A serine, by its sequence motif the catalytic one, marks the site this nanobody covers on signal peptidase I from Micromonosporaceae. All structures and outcomes here are computed predictions, not laboratory measurements.

Target sequence: MTWWLLPSAIALSIGGLAVWLRRTYLVITVDGPSMSPALVPGDRVVVRRGAQRIGKGSIVVVSRPDPDRGWKDRARLTGTVGSRRWFIKRVAALPGETVTTAAVPVVVPERHVYLLGDYARSADSRQFGPCPTDQILGKVVYRYTRRGSPRHDAHRP

Starting binder: QVQLQESGGGLVQAGGSLRLSCAASGSGSRIGTAGWYRQAPGKLRELVAAINFQGNTNYADSVKGRFTISRDNAKNTVYLQMNSLKAEDTAVYYCNAYVVRDDFYYEYWGQGTQVTVSS

Backbone model:
Amino acid sequence: MTWWLLPSAIALSIGGLAVWLRRTYLVITVDGPSMSPALVPGDRVVVRRGAQRIGKGSIVVVSRPDPDRGWKDRARLTGTVGSRRWFIKRVAALPGETVTTAAVPVVVPERHVYLLGDYARSADSRQFGPCPTDQILGKVVYRYTRRGSPRHDAHRP
Amino acid sequence: QVQLQESGGGLVQAGGSLRLSCAASGSGSRIGTAGWYRQAPGKLRELVAAINFQGNTNYADSVKGRFTISRDNAKNTVYLQMNSLKAEDTAVYYCNAYVVRDDFYYEYWGQGTQVTVSS
Repeated sequence: MTWWLLPSAIALSIGGLAVWLRRTYLVITVDGPSMSPALVPGDRVVVRRGAQRIGKGSIVVVSRPDPDRGWKDRARLTGTVGSRRWFIKRVAALPGETVTTAAVPVVVPERHVYLLGDYARSADSRQFGPCPTDQILGKVVYRYTRRGSPRHDAHRP
Repeated sequence: QVQLQESGGGLVQAGGSLRLSCAASGSGSRIGTAGWYRQAPGKLRELVAAINFQGNTNYADSVKGRFTISRDNAKNTVYLQMNSLKAEDTAVYYCNAYVVRDDFYYEYWGQGTQVTVSS
């Protein structure tokens, strides 16, 4: 009876860890060139859900801004990732920092981040302004390129 | 293809007013940050006014209180209302805009429009 307790506790702990990992992390395939060359289309990223521990240089997945209103008055992001098209961008500035785009200075508000794509012409906060943190799906914590992906093959002339 | 169309320049008496317009053409294009620069003969081009997507503005000190930049997103157009014009405002005025299309943005300049303020 008592010697079953150790195997059962290990199994419950493994099951609990698996559930926690599934709730906390997700995998997204990079679509589009906005983070090139750091991330290219076809790369896969592991995203830790939520906006916690996001700093300058973090790569984040955010809701796609509206063409006419940007992130203004957007519904708070809820957990379903489904078929939504996401923006993947880098955090360039945090609340209280001033960023000047095309001669207009903007102080990043509380609960916002200023986002840039690594690709020079990506539409990002230079167009839409700071992104509210409630529009952040999560932070990219790992990237991998699968064998045979466009990135892997592009290294071979 | 995106083009910036400027209008509204010309000759005006000191103390008068002009309204410059800058419209972006092209289906699916949207003006992001835009502004007006001016260049008088023998001088460097200088910022006059700029407006971003959120409506935040920046003005040169020499035009504050006299010039107002605004935008009409439905017409994809930026305006510069110039009041209480002075001889020193005489210059070629250039529209500058960052225009977004298909998740990319590009910088464009207008051809320039002459504003001449006579005393």

Numbering is sequential along each chain, not by an antibody scheme. Changes are always to the binder, and the residues it contacts are the target's. Each candidate is made from and compared with the reference, the best design so far.

## Candidate 1

Phenylalanine 53 in CDR2, which lies against target Asp68, Arg69, Gln127 and Phe128, changes to leucine. Predicted binding is essentially unaffected, and the starting binder remains the reference. Leucine keeps three of these partners and forms a backbone hydrogen bond with Gln127, so the ring seems dispensable.

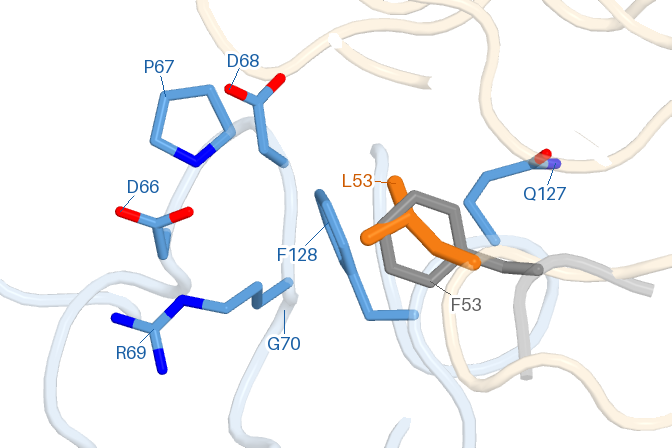
Phenylalanine 53 to leucine near Asp68, Arg69, Gln127 and Phe128, with the old side chain gray, the new one orange and target residues blue. In every panel, a dashed line is a polar contact in that particular model; the text follows the consensus of the predictions, so the two can differ.

## Candidate 2

Threonine 33 (CDR1) changes to serine, phenylalanine 53 to lysine and tyrosine 105 (CDR3) to phenylalanine. The threonine touches target Ala102, the phenylalanine sits as before, and the tyrosine contacts Arg121, Ser122 and Arg126. The prediction is a probable improvement, and this becomes the reference.

Binder Ser33 and Lys53 hydrogen-bond to the backbones of Arg126 and Pro67, respectively, with the lysine beside acidic Asp68. Phe105 gives up a hydrogen bond to Arg126 but adds packing with Ala120 and Gln127. No single change can be credited.

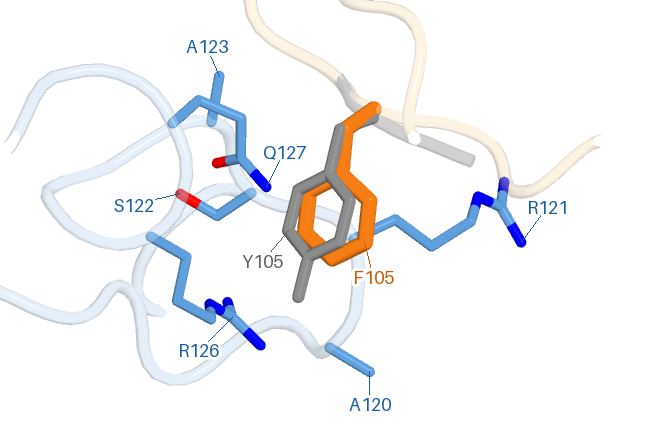
Tyrosine 105 to phenylalanine near Arg121, Ser122, Arg126 and Gln127.

## Candidate 3

Tyrosine 98 in CDR3, resting on target Ala102, changes to lysine. The model indicates improved binding, and the change is carried forward. Lysine only grazes Gln127, so its own contacts do not explain the gain. The benefit may be indirect, as binder Ser33 and Lys53 both settle against Gln127.

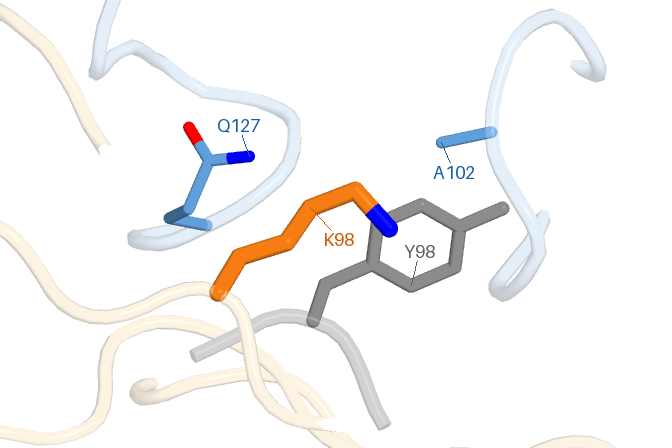
Tyrosine 98 to lysine near Ala102 and Gln127.

## Candidate 4

Glutamine 54 in CDR2, which touches target Gly129, changes to aspartate. This does not appreciably alter predicted binding, and the reference stands. Aspartate leans on neighboring Phe128 instead, apparently an even trade.

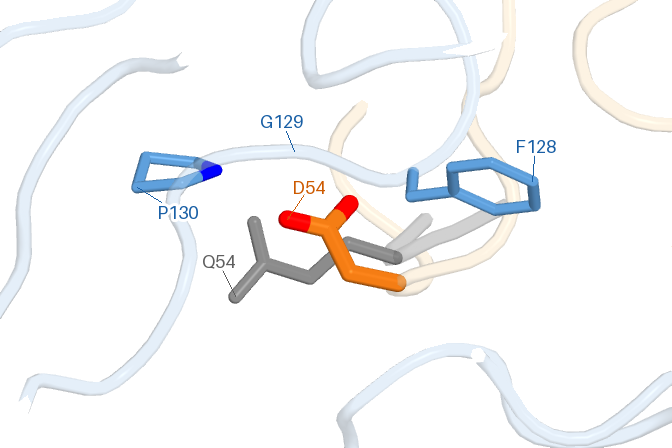
Glutamine 54 to aspartate near Phe128, Gly129 and Pro130.

## Candidate 5

Aspartate 102 in CDR3, salt-bridged to target Arg85, changes to glycine. The resulting binder is expected to grip less firmly and is set aside. Glycine merely brushes Arg64, Phe87 and Ala123. The lost charge pair is a likely cause, perhaps along with a more flexible loop.

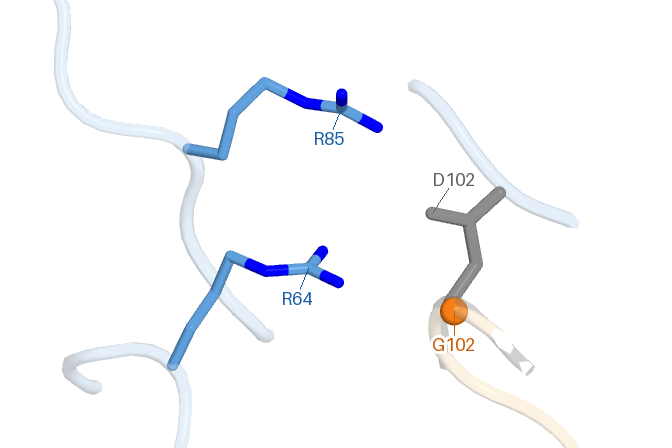
Aspartate 102 to glycine near Arg64 and Arg85.

## Candidate 6

Glutamine 54 and asparagine 56 in CDR2 both change to aspartate, and aspartate 102 to glycine. The old residues contact target Gly129, Val106 and Arg85, respectively. Predicted affinity falls, and the reference is kept.

Binder Asp54 forms a hydrogen bond with Lys72 and Asp56 stays on Val106, but the Arg85 bridge is gone and binder Asp103 loses its bonds to Ser34. The glycine, unfavorable alone, could account for the decline.

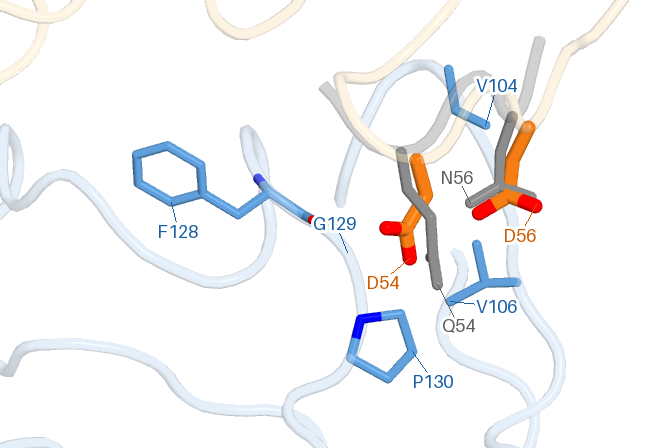
Glutamine 54 and asparagine 56 to aspartate near Val106, Phe128 and Gly129.

## Candidate 7

Asparagine 52 (CDR2) changes to glutamine, asparagine 58 (CDR2) to phenylalanine and phenylalanine 104 (CDR3) to leucine. The first touches target Val104, the second Ala103 and Pro105, and the third Pro33 and Tyr119. Modelled binding is better, making this the reference.

The longer Gln52 reaches the backbone of target Ser125 and Arg126, in a short helix. Binder Phe58 covers nonpolar Val104 and Pro105, and Leu104 adds contacts with Ser34 and Arg121. The unchanged Gln54 gains hydrogen bonds to the backbones of Trp71 and Phe128. Any of these may contribute.

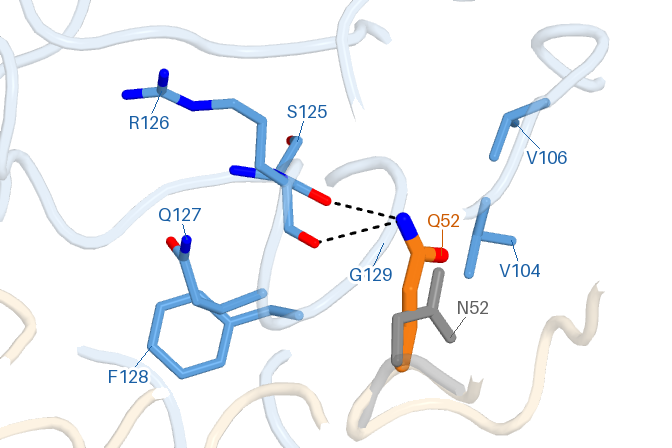
Asparagine 52 to glutamine near Val104, Ser125, Arg126 and Gln127.

## Candidate 8

Glutamine 54 changes to phenylalanine, threonine 57 (CDR2) to methionine and phenylalanine 105 to leucine. The glutamine bonds to the target backbone at Trp71, Phe128 and Pro130, the threonine skims Val104, and the ring lies on Arg121, Ser122 and Gln127. A large impairment is predicted, and the candidate is dropped.

The binder shifts position. Its Phe54 moves toward Asp68 and Arg69, Met57 finds no lasting partner, and Leu105 no longer packs against Arg121. Losing both the amide's hydrogen bonds and the ring at 105 plausibly loosens the fit.

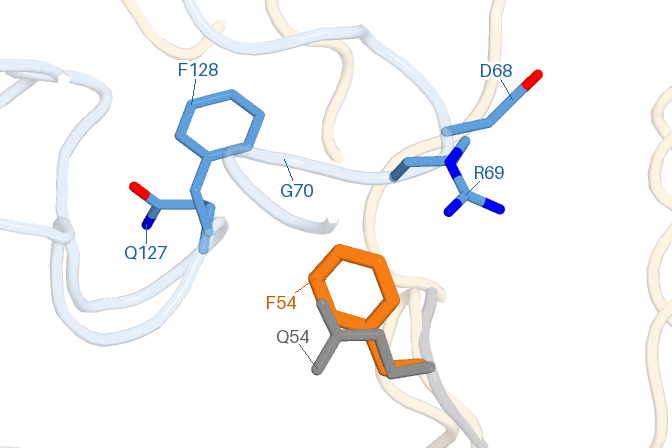
Glutamine 54 to phenylalanine near Asp68, Arg69 and Phe128, with the old binder laid onto the new pose.

## Candidate 9

Three starting residues return: glutamine 52 to asparagine, lysine 53 to phenylalanine and leucine 104 to phenylalanine. In the reference, 52 bonds to target Ser125 and Arg126, 53 to Pro67 and Gln127, and 104 touches Pro33, Ser34, Tyr119 and Arg121. The model indicates severely impaired binding, so the reference holds.

Binder Asn52 seems too short to reach the helix, Phe53 trades hydrogen bonds for packing, and Phe104 keeps only Pro33 and Tyr119. Their shares of the loss cannot be separated.

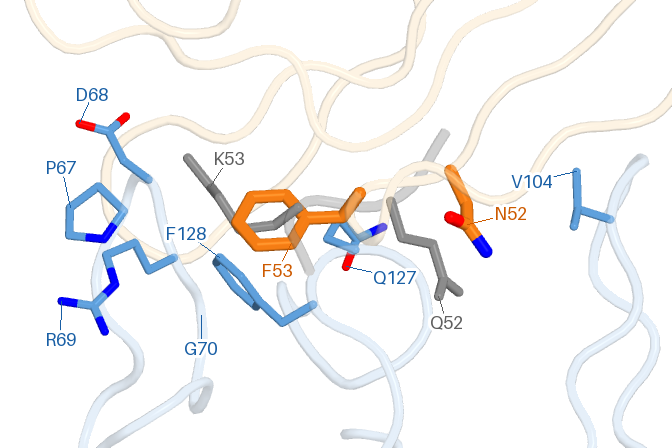
Lysine 53 to phenylalanine and glutamine 52 to asparagine near Pro67, Asp68, Val104 and Gln127.

## Candidate 10

Glycine 32 (CDR1) changes to aspartate, serine 33 to methionine and valine 100 (CDR3) to leucine. All three border target Gln127, the glycine only faintly, and the valine also meets Ala123 and Phe128. The changes sharply reduce predicted binding and are discarded.

The binder is displaced, with Asp32 and Leu100 against target Pro67 and Met33 lacking a stable contact. The salt bridge from binder Arg30 to Asp68 breaks. Larger side chains may not fit around Gln127.

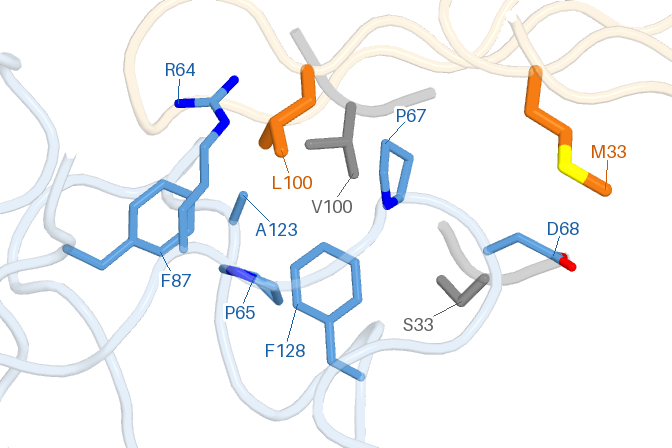
Valine 100 to leucine and serine 33 to methionine near Pro67, Ala123 and Phe128.

## Candidate 11

Phenylalanine 105, lying on target Arg121, Ser122 and Gln127, changes to tryptophan. This binder is expected to grip about as firmly as the reference, which stays. Tryptophan keeps the Arg121 and Gln127 contacts and bonds to the Ser122 backbone, suggesting room for a larger ring but no reward.

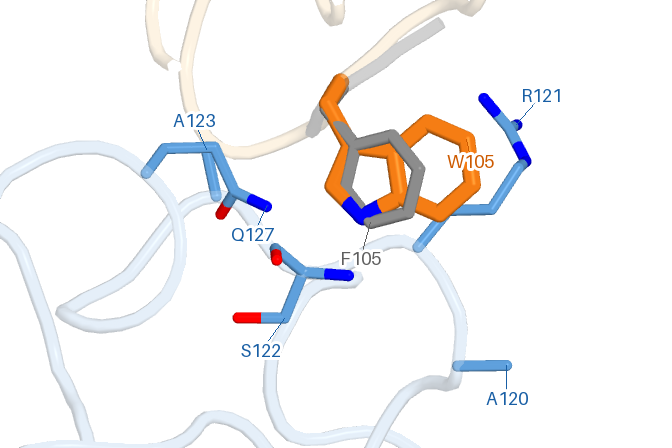
Phenylalanine 105 to tryptophan near Arg121, Ser122 and Gln127.

## Candidate 12

Glutamine 54 changes to isoleucine, valine 100 to leucine and aspartate 103 (CDR3) to threonine. The first two flank target Phe128, while the aspartate bonds to Ser34 and the Ala123 backbone. Computed affinity falls steeply, and the reference is retained. The model cannot place this binder reliably, so new contacts are unknown. Disturbing two hydrogen-bonding anchors together is a possible cause.

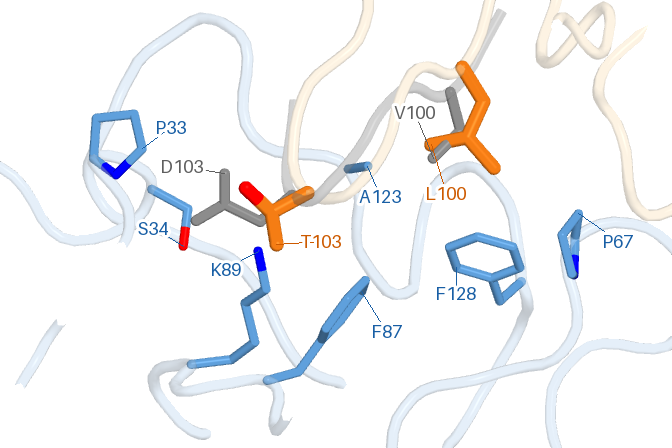
Aspartate 103 to threonine and valine 100 to leucine near Ser34, Ala123 and Phe128.

## Candidate 13

Phenylalanine 105, on target Arg121, Ser122 and Gln127, changes to isoleucine. Predicted binding is far worse, and the phenylalanine stays.

Isoleucine preserves the backbone bonds to Arg121 but stops packing against it, and binder Gln52 loses Val104 and Ser125. Tyrosine, phenylalanine and tryptophan all lie against this arginine, whereas leucine and isoleucine do not. A flat ring therefore seems to matter more than hydrophobicity alone.

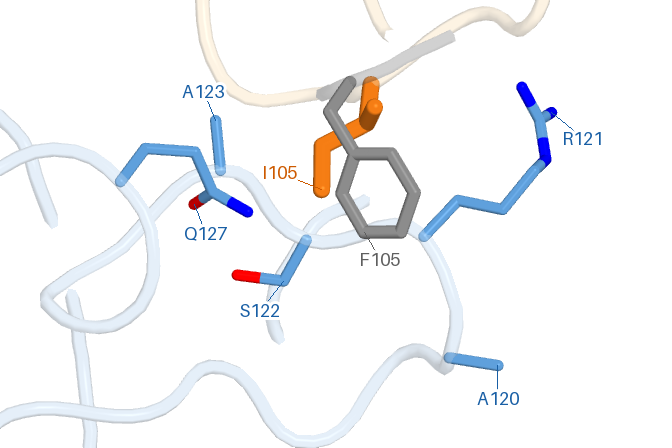
Phenylalanine 105 to isoleucine near Arg121, Ser122, Ala123 and Gln127.

## Candidate 14

Glutamine 52 changes to tyrosine, asparagine 56 to valine and leucine 104 to aspartate. The glutamine bonds to the target helix, the asparagine lightly touches Val106 and nearby residues, and the leucine sits against Pro33 and Tyr119. The prediction is a major impairment, leaving the reference in place. No trustworthy arrangement emerges. Tyrosine may crowd the helix, and aspartate would put a charge against largely nonpolar partners.

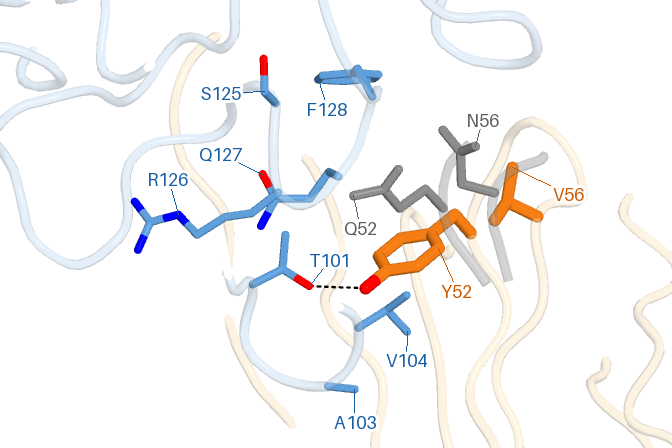
Glutamine 52 to tyrosine and asparagine 56 to valine near Val104, Ser125 and Arg126.

## Candidate 15

Glycine 32 changes to serine, lysine 53 to glutamate and leucine 104 to phenylalanine. The glycine grazes target Gln127, the lysine bonds to the Pro67 backbone, and the leucine contacts Pro33, Ser34, Tyr119 and Arg121. The model indicates greatly impaired binding, and nothing is carried forward. The binder's placement is uncertain, though repulsion between its Glu53 and target Asp68 is one plausible factor.

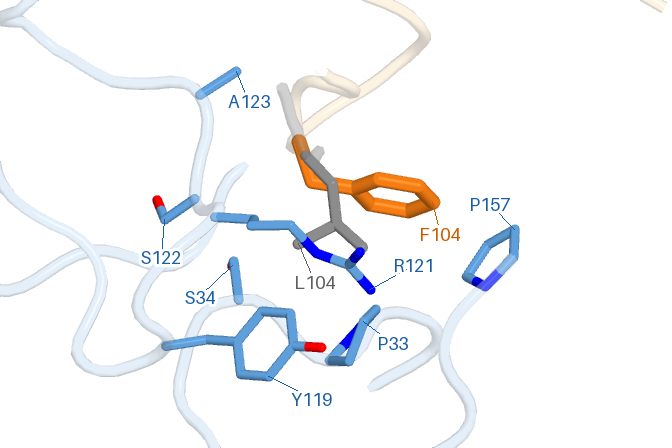
Leucine 104 to phenylalanine near Pro33, Ser34, Tyr119 and Arg121.

## Candidate 16

Tyrosine 106 in CDR3, resting on target Arg121, changes to phenylalanine. This makes little difference to predicted binding, and the reference stands. The ring keeps the same contact, so the hydroxyl appears unnecessary.

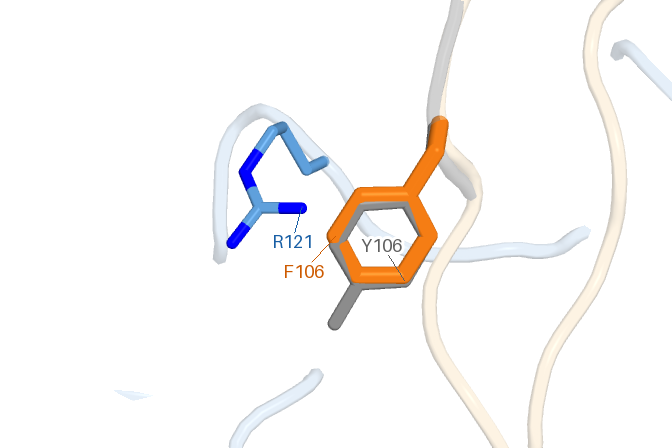
Tyrosine 106 to phenylalanine beside Arg121.

## Candidate 17

Lysine 98, in slight contact with target Gln127, changes to arginine. The expected grip is about as firm as before, and lysine is kept. Arginine packs against Gln127 but approaches the like-charged Arg126, effects that may cancel.

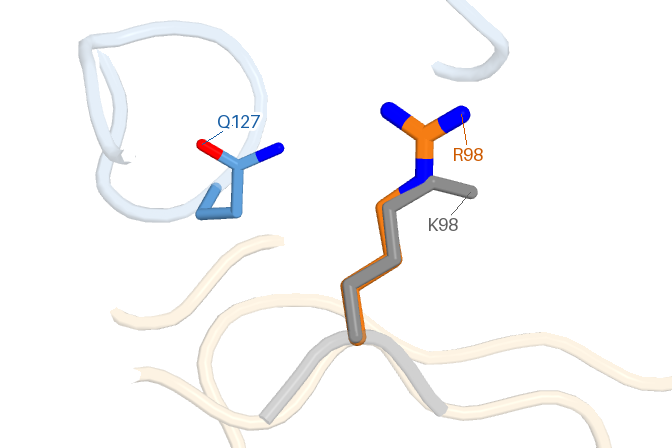
Lysine 98 to arginine beside Gln127.

## What the target favors

The best design overall is candidate 7, predicted to bind far better than the starting binder and modelled with a confident interface. It carries Ser33, Gln52, Lys53, Phe58, Lys98, Leu104 and Phe105.

Final binder: QVQLQESGGGLVQAGGSLRLSCAASGSGSRIGSAGWYRQAPGKLRELVAAIQKQGNTFYADSVKGRFTISRDNAKNTVYLQMNSLKAEDTAVYYCNAKVVRDDLFYEYWGQGTQVTVSS

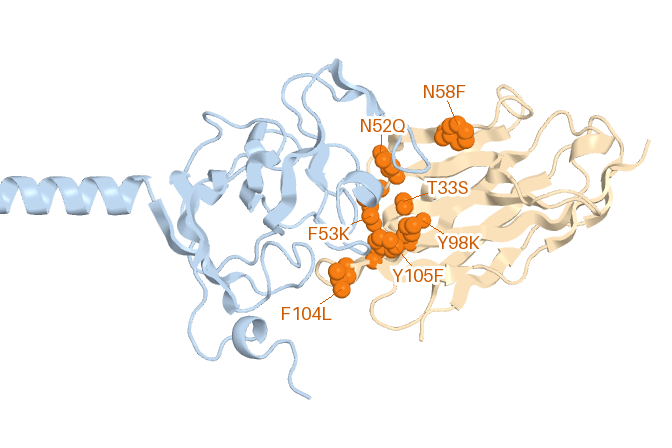
The final complex, with the target pale blue, the binder pale orange and side chains that differ from the start as orange spheres.

In CDR3, the predictions favor an aromatic ring at 105 against target Arg121, and lysine or arginine over tyrosine at 98. They prefer aspartate to glycine at 102, probably for a salt bridge to Arg85 seen in an earlier reference. These preferences rest on single changes.

The others come from grouped changes and are less certain. In CDR2, the predictions favor glutamines at 52 and 54 that bond to the target's backbone, lysine at 53 near Pro67 and Asp68, and a nonpolar ring at 58 over Val104 and Pro105. They also favor binder Asp103 at target Ser34, Leu104 against Pro33 and Tyr119, and small residues at 32, 33 and 100 around Gln127. The changes they argue against are branched aliphatic residues at 105, glycine at 102 and, more tentatively, added bulk around Gln127, nonpolar residues at 54, and acidic ones at 53 or 104.